How does a small helical protein hold on to a surface made largely of loops, where greasy side chains lie beside carboxylates and exposed backbone? It has to cover the hydrophobic groups without stripping water from polar ones that it cannot pair. That is the problem posed by this site on a bacterial rRNA maturation factor.

Here is the target: MIKVLVTKQSNYPVKVPAIKKKLADFFTQKGIVSDAEVTVAIVGEKKMKEIGAKYLKDGKLHNVLSFVAEDVKGKFVYPPDDKIRLGEIIVCYPVAVKESIEEGVLIDERVYELIEHGALHLLGFHHEDQV

And here is our starting design, a 79-residue minibinder: QDPFLRALRSVLRGLREAARSGRLTARGLRRFARYLRRKFDEYVRREGAEAARVQRVLLERYLRQIERSAEQLAEEERQ

Folding the sequences together gives this model.
Amino acid sequence: MIKVLVTKQSNYPVKVPAIKKKLADFFTQKGIVSDAEVTVAIVGEKKMKEIGAKYLKDGKLHNVLSFVAEDVKGKFVYPPDDKIRLGEIIVCYPVAVKESIEEGVLIDERVYELIEHGALHLLGFHHEDQV
Amino acid sequence: QDPFLRALRSVLRGLREAARSGRLTARGLRRFARYLRRKFDEYVRREGAEAARVQRVLLERYLRQIERSAEQLAEEERQ
Repeated sequence: MIKVLVTKQSNYPVKVPAIKKKLADFFTQKGIVSDAEVTVAIVGEKKMKEIGAKYLKDGKLHNVLSFVAEDVKGKFVYPPDDKIRLGEIIVCYPVAVKESIEEGVLIDERVYELIEHGALHLLGFHHEDQV
Repeated sequence: QDPFLRALRSVLRGLREAARSGRLTARGLRRFARYLRRKFDEYVRREGAEAARVQRVLLERYLRQIERSAEQLAEEERQ
């Protein structure tokens, strides 16, 4: 029903099957009971800075960012299928590691916390309820 | 099954088919946008505004994309 695509730079050791299951369950719980797709990208610091500079113009290193098609426009590209596109969540793995140490939580827990924060943003929910 | 999400997917199929057939026009895009708005209003009447929170976010995102494309096509058609 909900397809979670996970891409990652390098050999970052994330639990891809767990991410897919948890995030699909999260969206279903929030009312996405349709054929839909979301992308999760696990990136390094250099790529995250590039994304922040290009799309946010702030030059900052972010732990997580999320985008919908309207955030990255150019021309509206007509859909290749009838799937609902929820957007893209981008997590900086090195920042997630640093934060997991600072917060005293497991790295995989912090990575998913950031993914869920991005997912809430994609649904127009709480900016201030961030992990 | 969510009747608004079903209507949204129907519009996505219609957009794809019109684009592939070379039949996509500004008027057609605006007709899709009006259809989606009507289906969302029907959904809100049945379920209430709070229950339709996520559907509203999706509606607004897809409407902005459709309406922007309609504006671009209208400009091209005037050329």

Nothing here is measured: the structures are computed, and the effect of each change is inferred from the predicted interface.

The binder's first helix lays L5, L8, R9 and L12 against target I84, while its R9 and R13 form salt bridges to target D82. The third helix stretches from target F125 at one end to target F76 and Y78 at the other. Each mutant is made from the best design so far, which we call the template, and is compared with it.

We begin with V54W, which is predicted to be strongly deleterious. This valine, on the binder's third helix, rests against target I32 and F125, and with tryptophan there the binder can no longer be placed reliably. Both side chains are hydrophobic, so the likely trouble is size: an indole needs far more room.

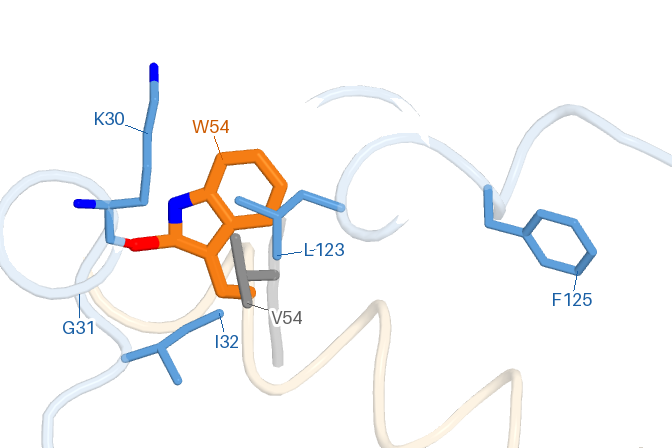
Binder change V54W beside target I32, L123 and F125, with the old side chain in gray, the new one in orange and target residues in blue. Dashes in these pictures mark polar contacts in a single prediction; some don't hold up in repeat predictions, and the text doesn't count them.

Further along that helix, Q65L gives a poorer predicted binder. Glutamine lies against target F76, and so does leucine, but binder L24 loses touch with target Y78, and binder R64 stops packing against target E70. A greasier neighbor for an aromatic ring may come at the cost of the surrounding fit.

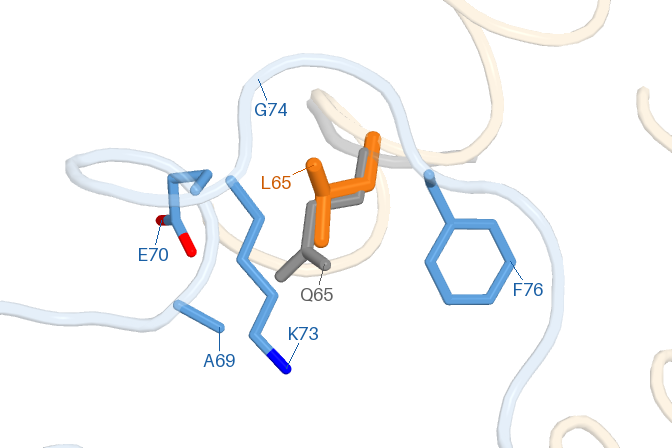
Binder change Q65L, with target E70, G74 and F76.

R68Y is predicted to be neutral, and the template stays. The third-helix arginine only grazes target G74, and tyrosine finds no lasting partner. There seems to be little at stake on this edge of the interface.

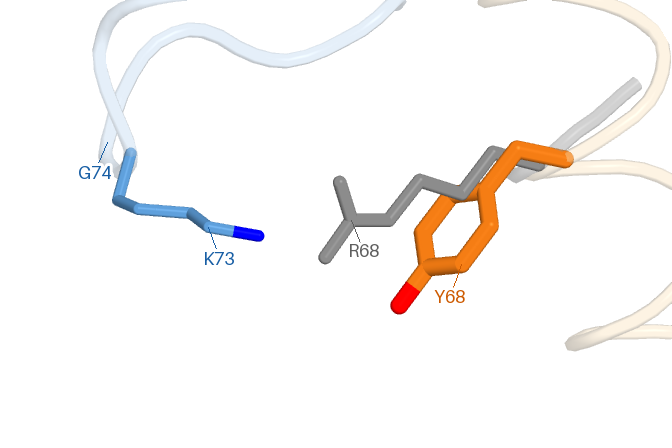
Binder change R68Y near target K73 and G74.

The double mutant L15P with R53W underperforms badly in silico. In the template, L15 on the first helix meets target P79, and R53 on the third lies along target F125; the mutant has no dependable binding mode. Proline lacks the amide hydrogen a helix needs, and tryptophan may crowd its neighbors, but we cannot divide the blame.

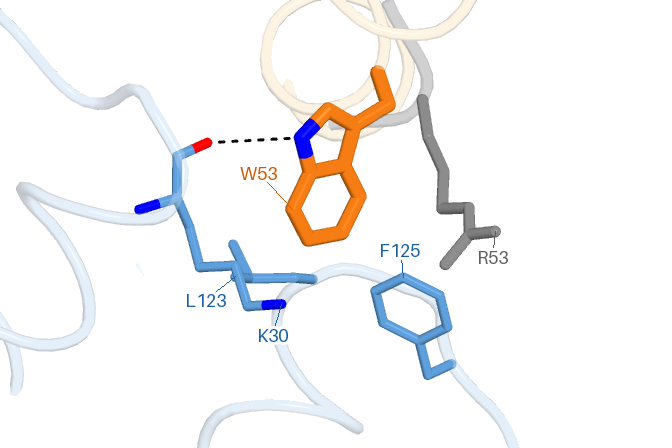
Binder change R53W, with target K30, L123 and F125.

R9F together with R68V is a much poorer predicted binder. Binder R9 is a busy residue: it touches target I84, forms salt bridges with target D35 and D82, and hydrogen bonds to the D82 backbone. Phenylalanine can do none of that polar work, which could explain why no convincing complex emerges. Binder R68 is peripheral, although valine is a poor helix former and may contribute.

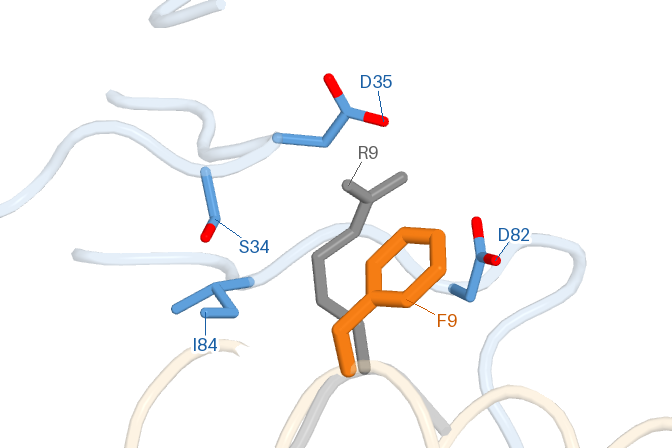
Binder change R9F among target S34, D35, D82 and I84.

Combining D2P with L12M is predicted to be highly deleterious. Binder D2, in the opening loop, just brushes target G31 and V33, whereas binder L12 nestles among target P79, D82 and I84. The mutant's position on the target is uncertain. Perhaps flexible methionine fills that hollow less well than branched leucine, but the proline could matter too.

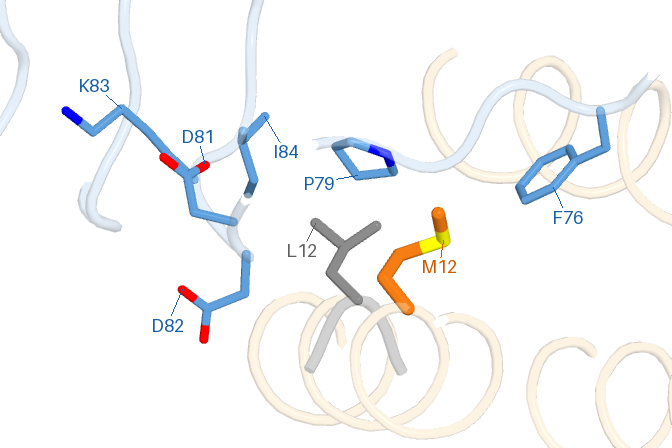
Binder change L12M, with target P79, D82 and I84.

With D2Q and R61E, we get a far poorer predicted binder. From the third helix, R61 leans on target V68 and hydrogen bonds to the backbone of target L122. Glutamate is shorter, cannot donate that bond, and would bring negative charge near target E70. That plausibly explains why the mutant finds no settled placement, though the loop change is not tested separately.

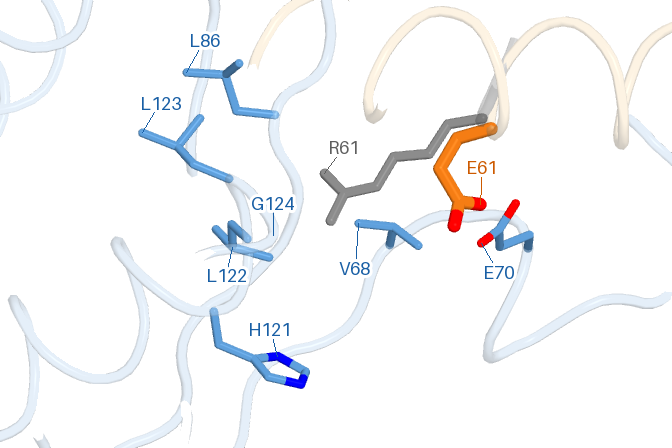
Binder change R61E, laid onto the earlier design's pose, with target V68, E70 and L122.

S69I underperforms by a wide margin in silico. This small third-helix serine sits against target F76 and Y78, and isoleucine leaves the complex poorly defined. An aromatic surface looks inviting for a hydrophobic residue, but the helix probably passes too close to admit a bulky, beta-branched one.

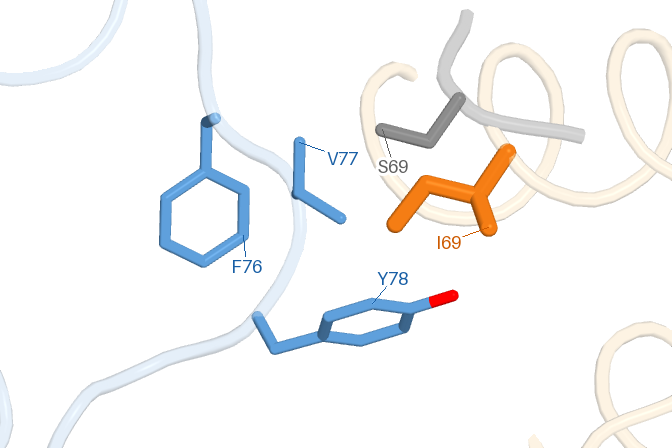
Binder change S69I beside target F76, V77 and Y78.

The pair L8K and L29A is predicted to be severely deleterious. Binder L8 helps cover target I84, while L29, on the second helix, scarcely reaches target Y78. No reliable arrangement survives the changes. Lysine would put a charge against a hydrophobic side chain, and alanine might loosen the binder's own core; either could be responsible.

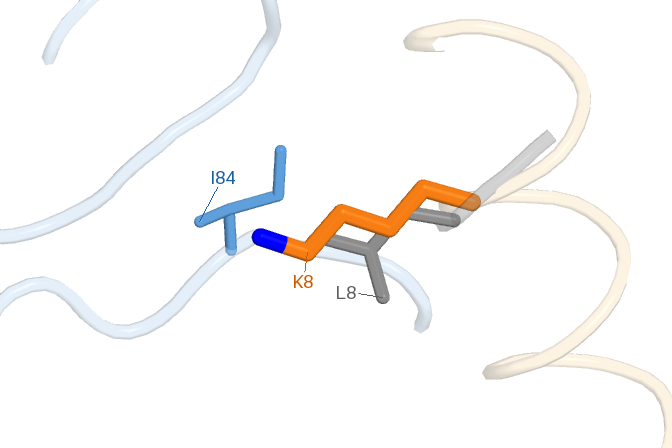
Binder change L8K, laid onto the earlier design's pose, with target I84.

R6F with R20E outperforms the template in silico. Both positions lie on the first helix, and neither makes a persistent contact with the target before or after. Binder L15 even loses its contact with target P79, so the contacts do not explain the gain. We carry both changes forward in the new template.

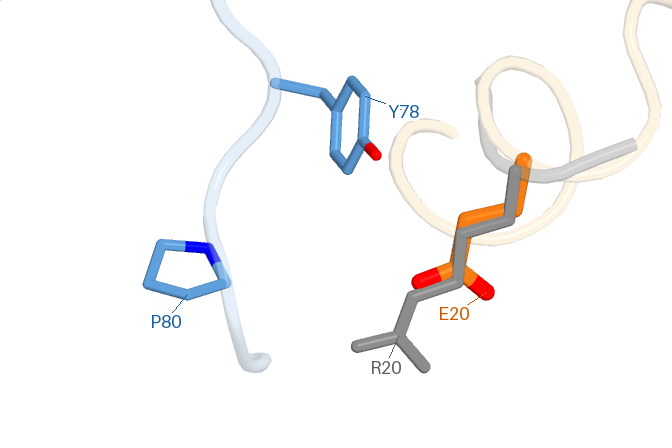
Binder change R20E, with target Y78 and P80.

Adding A19G and Q72E is predicted to be beneficial. On the first helix, alanine rests on target Y78, which glycine only skims. On the third, glutamine brushes target K75, and glutamate extends that light touch to target G74 and F76. Meanwhile binder L15 regains target P79, and binder E76 forms a salt bridge with target K75. Extra negative charge near that lysine may help, as may a closer approach of the first helix. Both changes join the template.

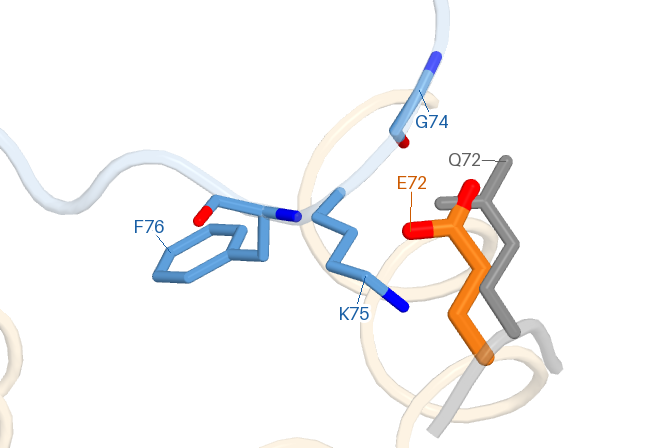
Binder change Q72E near target G74, K75 and F76.

R53Y with E72N makes a poorer predicted binder. Tyrosine keeps the arginine's contact with target F125 and adds a hydrogen bond to the backbone of target G124, while asparagine gives up the glutamate's light contacts. Elsewhere, binder L5, R13 and R61 lose their packing against target I32, D82 and E70, respectively. The new hydrogen bond apparently does not pay for these scattered losses.

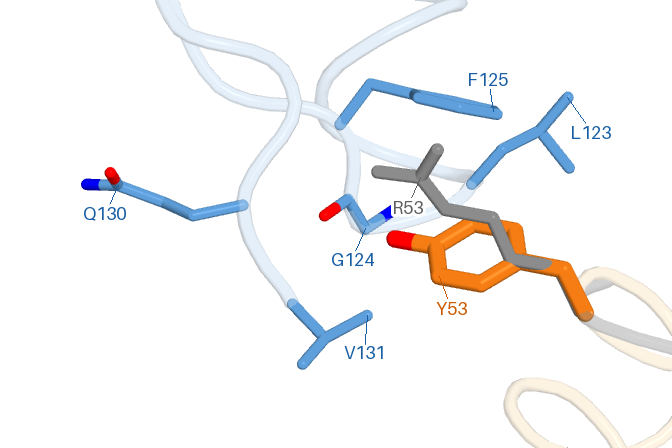
Binder change R53Y, with target L123, G124 and F125.

For R68F with E72V, the prediction is neutral, so we keep the template. The old residues graze target E70 and the loop around target K75; the new ones make no sustained contact. The salt bridge from binder E76 to target K75 also disappears, which cautions us against giving it much credit for the earlier gain.

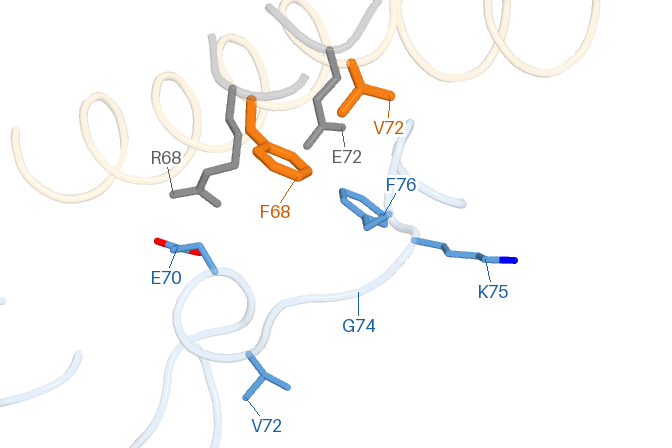
Binder changes R68F and E72V, with target E70, G74, K75 and F76.

Y62F is predicted to be deleterious. This third-helix tyrosine hydrogen bonds to the backbone of target R85. Without the hydroxyl, the ring settles against target F76 instead, and binder L58 loses contact with target I84. The bond may therefore help position this whole stretch of helix.

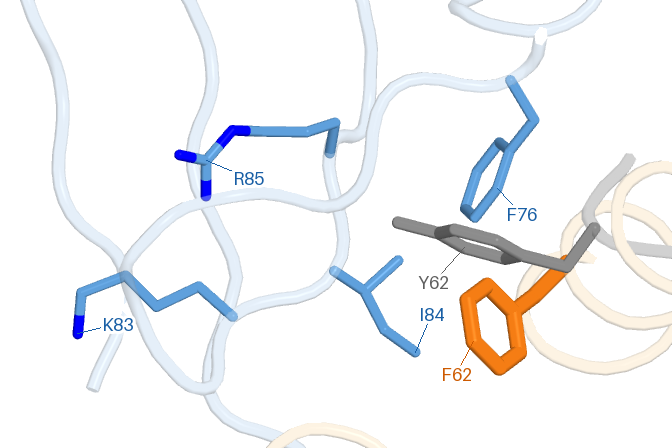
Binder change Y62F beside target F76, I84 and R85.

V57Q combined with Y62D greatly underperforms in silico. Binder V57, also on the third helix, covers target L123, and glutamine makes that spot polar. Aspartate is probably too short to reach the target R85 backbone as tyrosine does, and it also discards the ring. The mutant has no trustworthy docking, and either change could contribute.

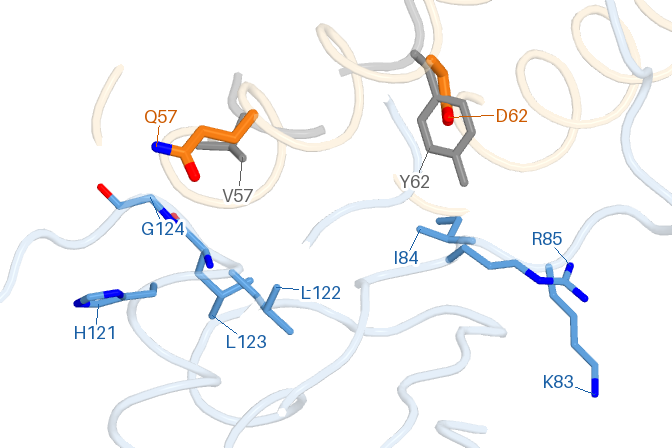
Binder changes V57Q and Y62D, laid onto the earlier design's pose, with target I84, R85 and L123.

L8M with Y62F is a poorer predicted binder than the template. Methionine keeps the leucine's contact with target I84, but phenylalanine loses the backbone hydrogen bond and here finds no stable partner. Binder V57 picks up target G124, while binder L5 loses target V33 and binder L58 again loses target I84. Since Y62F underperforms alone, we need not blame the methionine, though it offers no rescue.

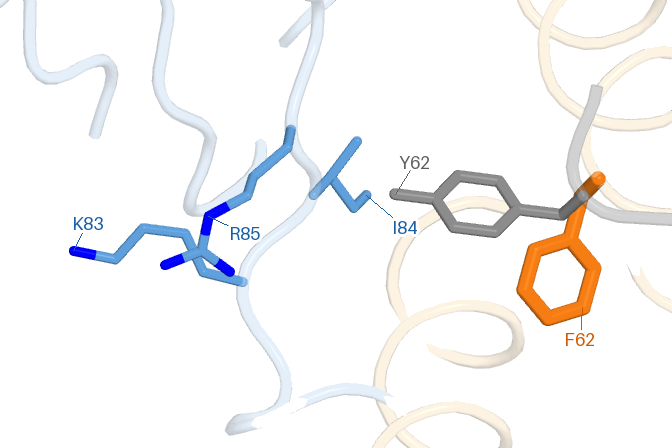
Binder change Y62F, with target K83, I84 and R85.

Together, L5N and R61H are predicted to be strongly deleterious. Binder L5 spreads across target I32, V33, S34 and I84; asparagine keeps only I84 and adds a hydrogen bond to the backbone of target G31. Histidine touches target A69, giving up the arginine's contacts with target V68 and E70 and its bond to the target L122 backbone. The salt bridge to target K75 goes as well. Both helices seem to lose part of their footing.

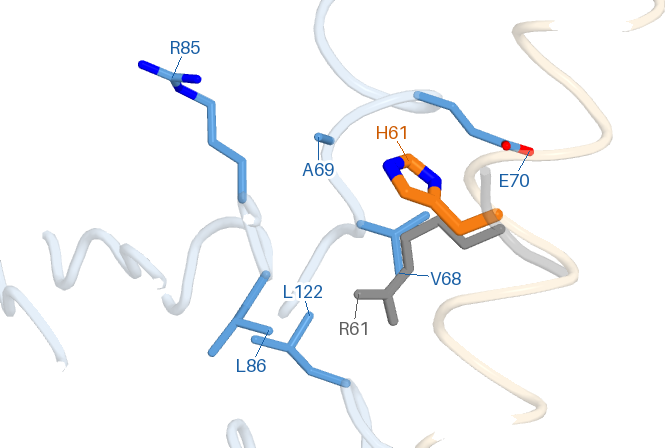
Binder change R61H, with target V68, A69, E70 and L122.

R9N gives a better predicted binder and becomes the template. The arginine's salt bridges to target D35 and D82 are gone. Asparagine instead hydrogen bonds to target S34 and to the backbone of both aspartates, while still touching target I84. Binder L5 and R13 lose some packing, against target V33 and D82 respectively. Set beside the phenylalanine mutant, this suggests that well-placed hydrogen bonds matter more here than positive charge.

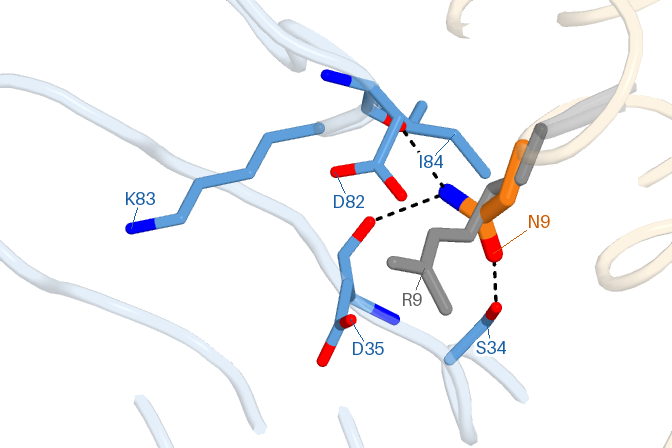
Binder change R9N among target S34, D35, D82 and I84.

That template is our best design overall. It carries R6F, R9N, A19G, R20E and Q72E, and is a far better predicted binder than the start. Its interface is confidently modelled, with binder E20 now resting against target Y78 and binder L24 against target F76.

Its sequence is: QDPFLFALNSVLRGLREAGESGRLTARGLRRFARYLRRKFDEYVRREGAEAARVQRVLLERYLRQIERSAEELAEEERQ

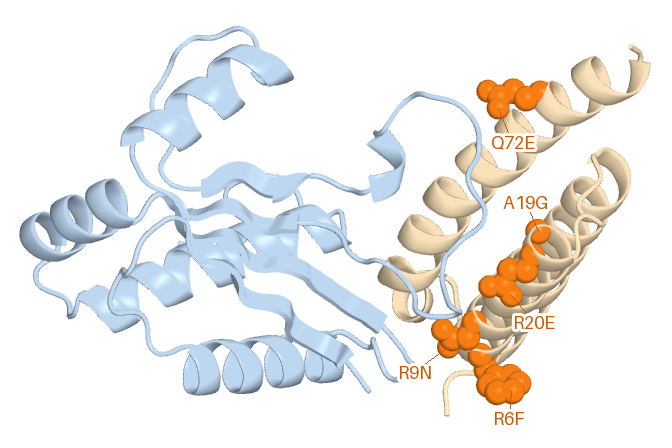
The whole final complex, with the target in pale blue, the binder in pale orange and side chains that differ from the start as orange spheres.

So what does this target want? The predictions favor hydrophobic cover for target I84 and P79, supplied by binder leucines 5, 8, 12, 15 and 58, with compact valines at binder positions 54 and 57 against target I32 and L123. They also favor polar side chains that reach the target's backbone: asparagine at binder position 9, arginine at 61 and tyrosine, with its hydroxyl, at 62. Binder position 69 appears to need something small beside target F76, whereas position 68 can take an aromatic ring without evident gain or loss.

The clearest things to avoid, from single changes, are bulk at binder positions 54 and 69, leucine at 65 and loss of the hydroxyl at 62. With less certainty, because they come in pairs, the predictions also disfavor proline within the first helix, charged or polar replacements in the hydrophobic cover, an aromatic ring at binder position 9 or 53, and glutamate or histidine at 61.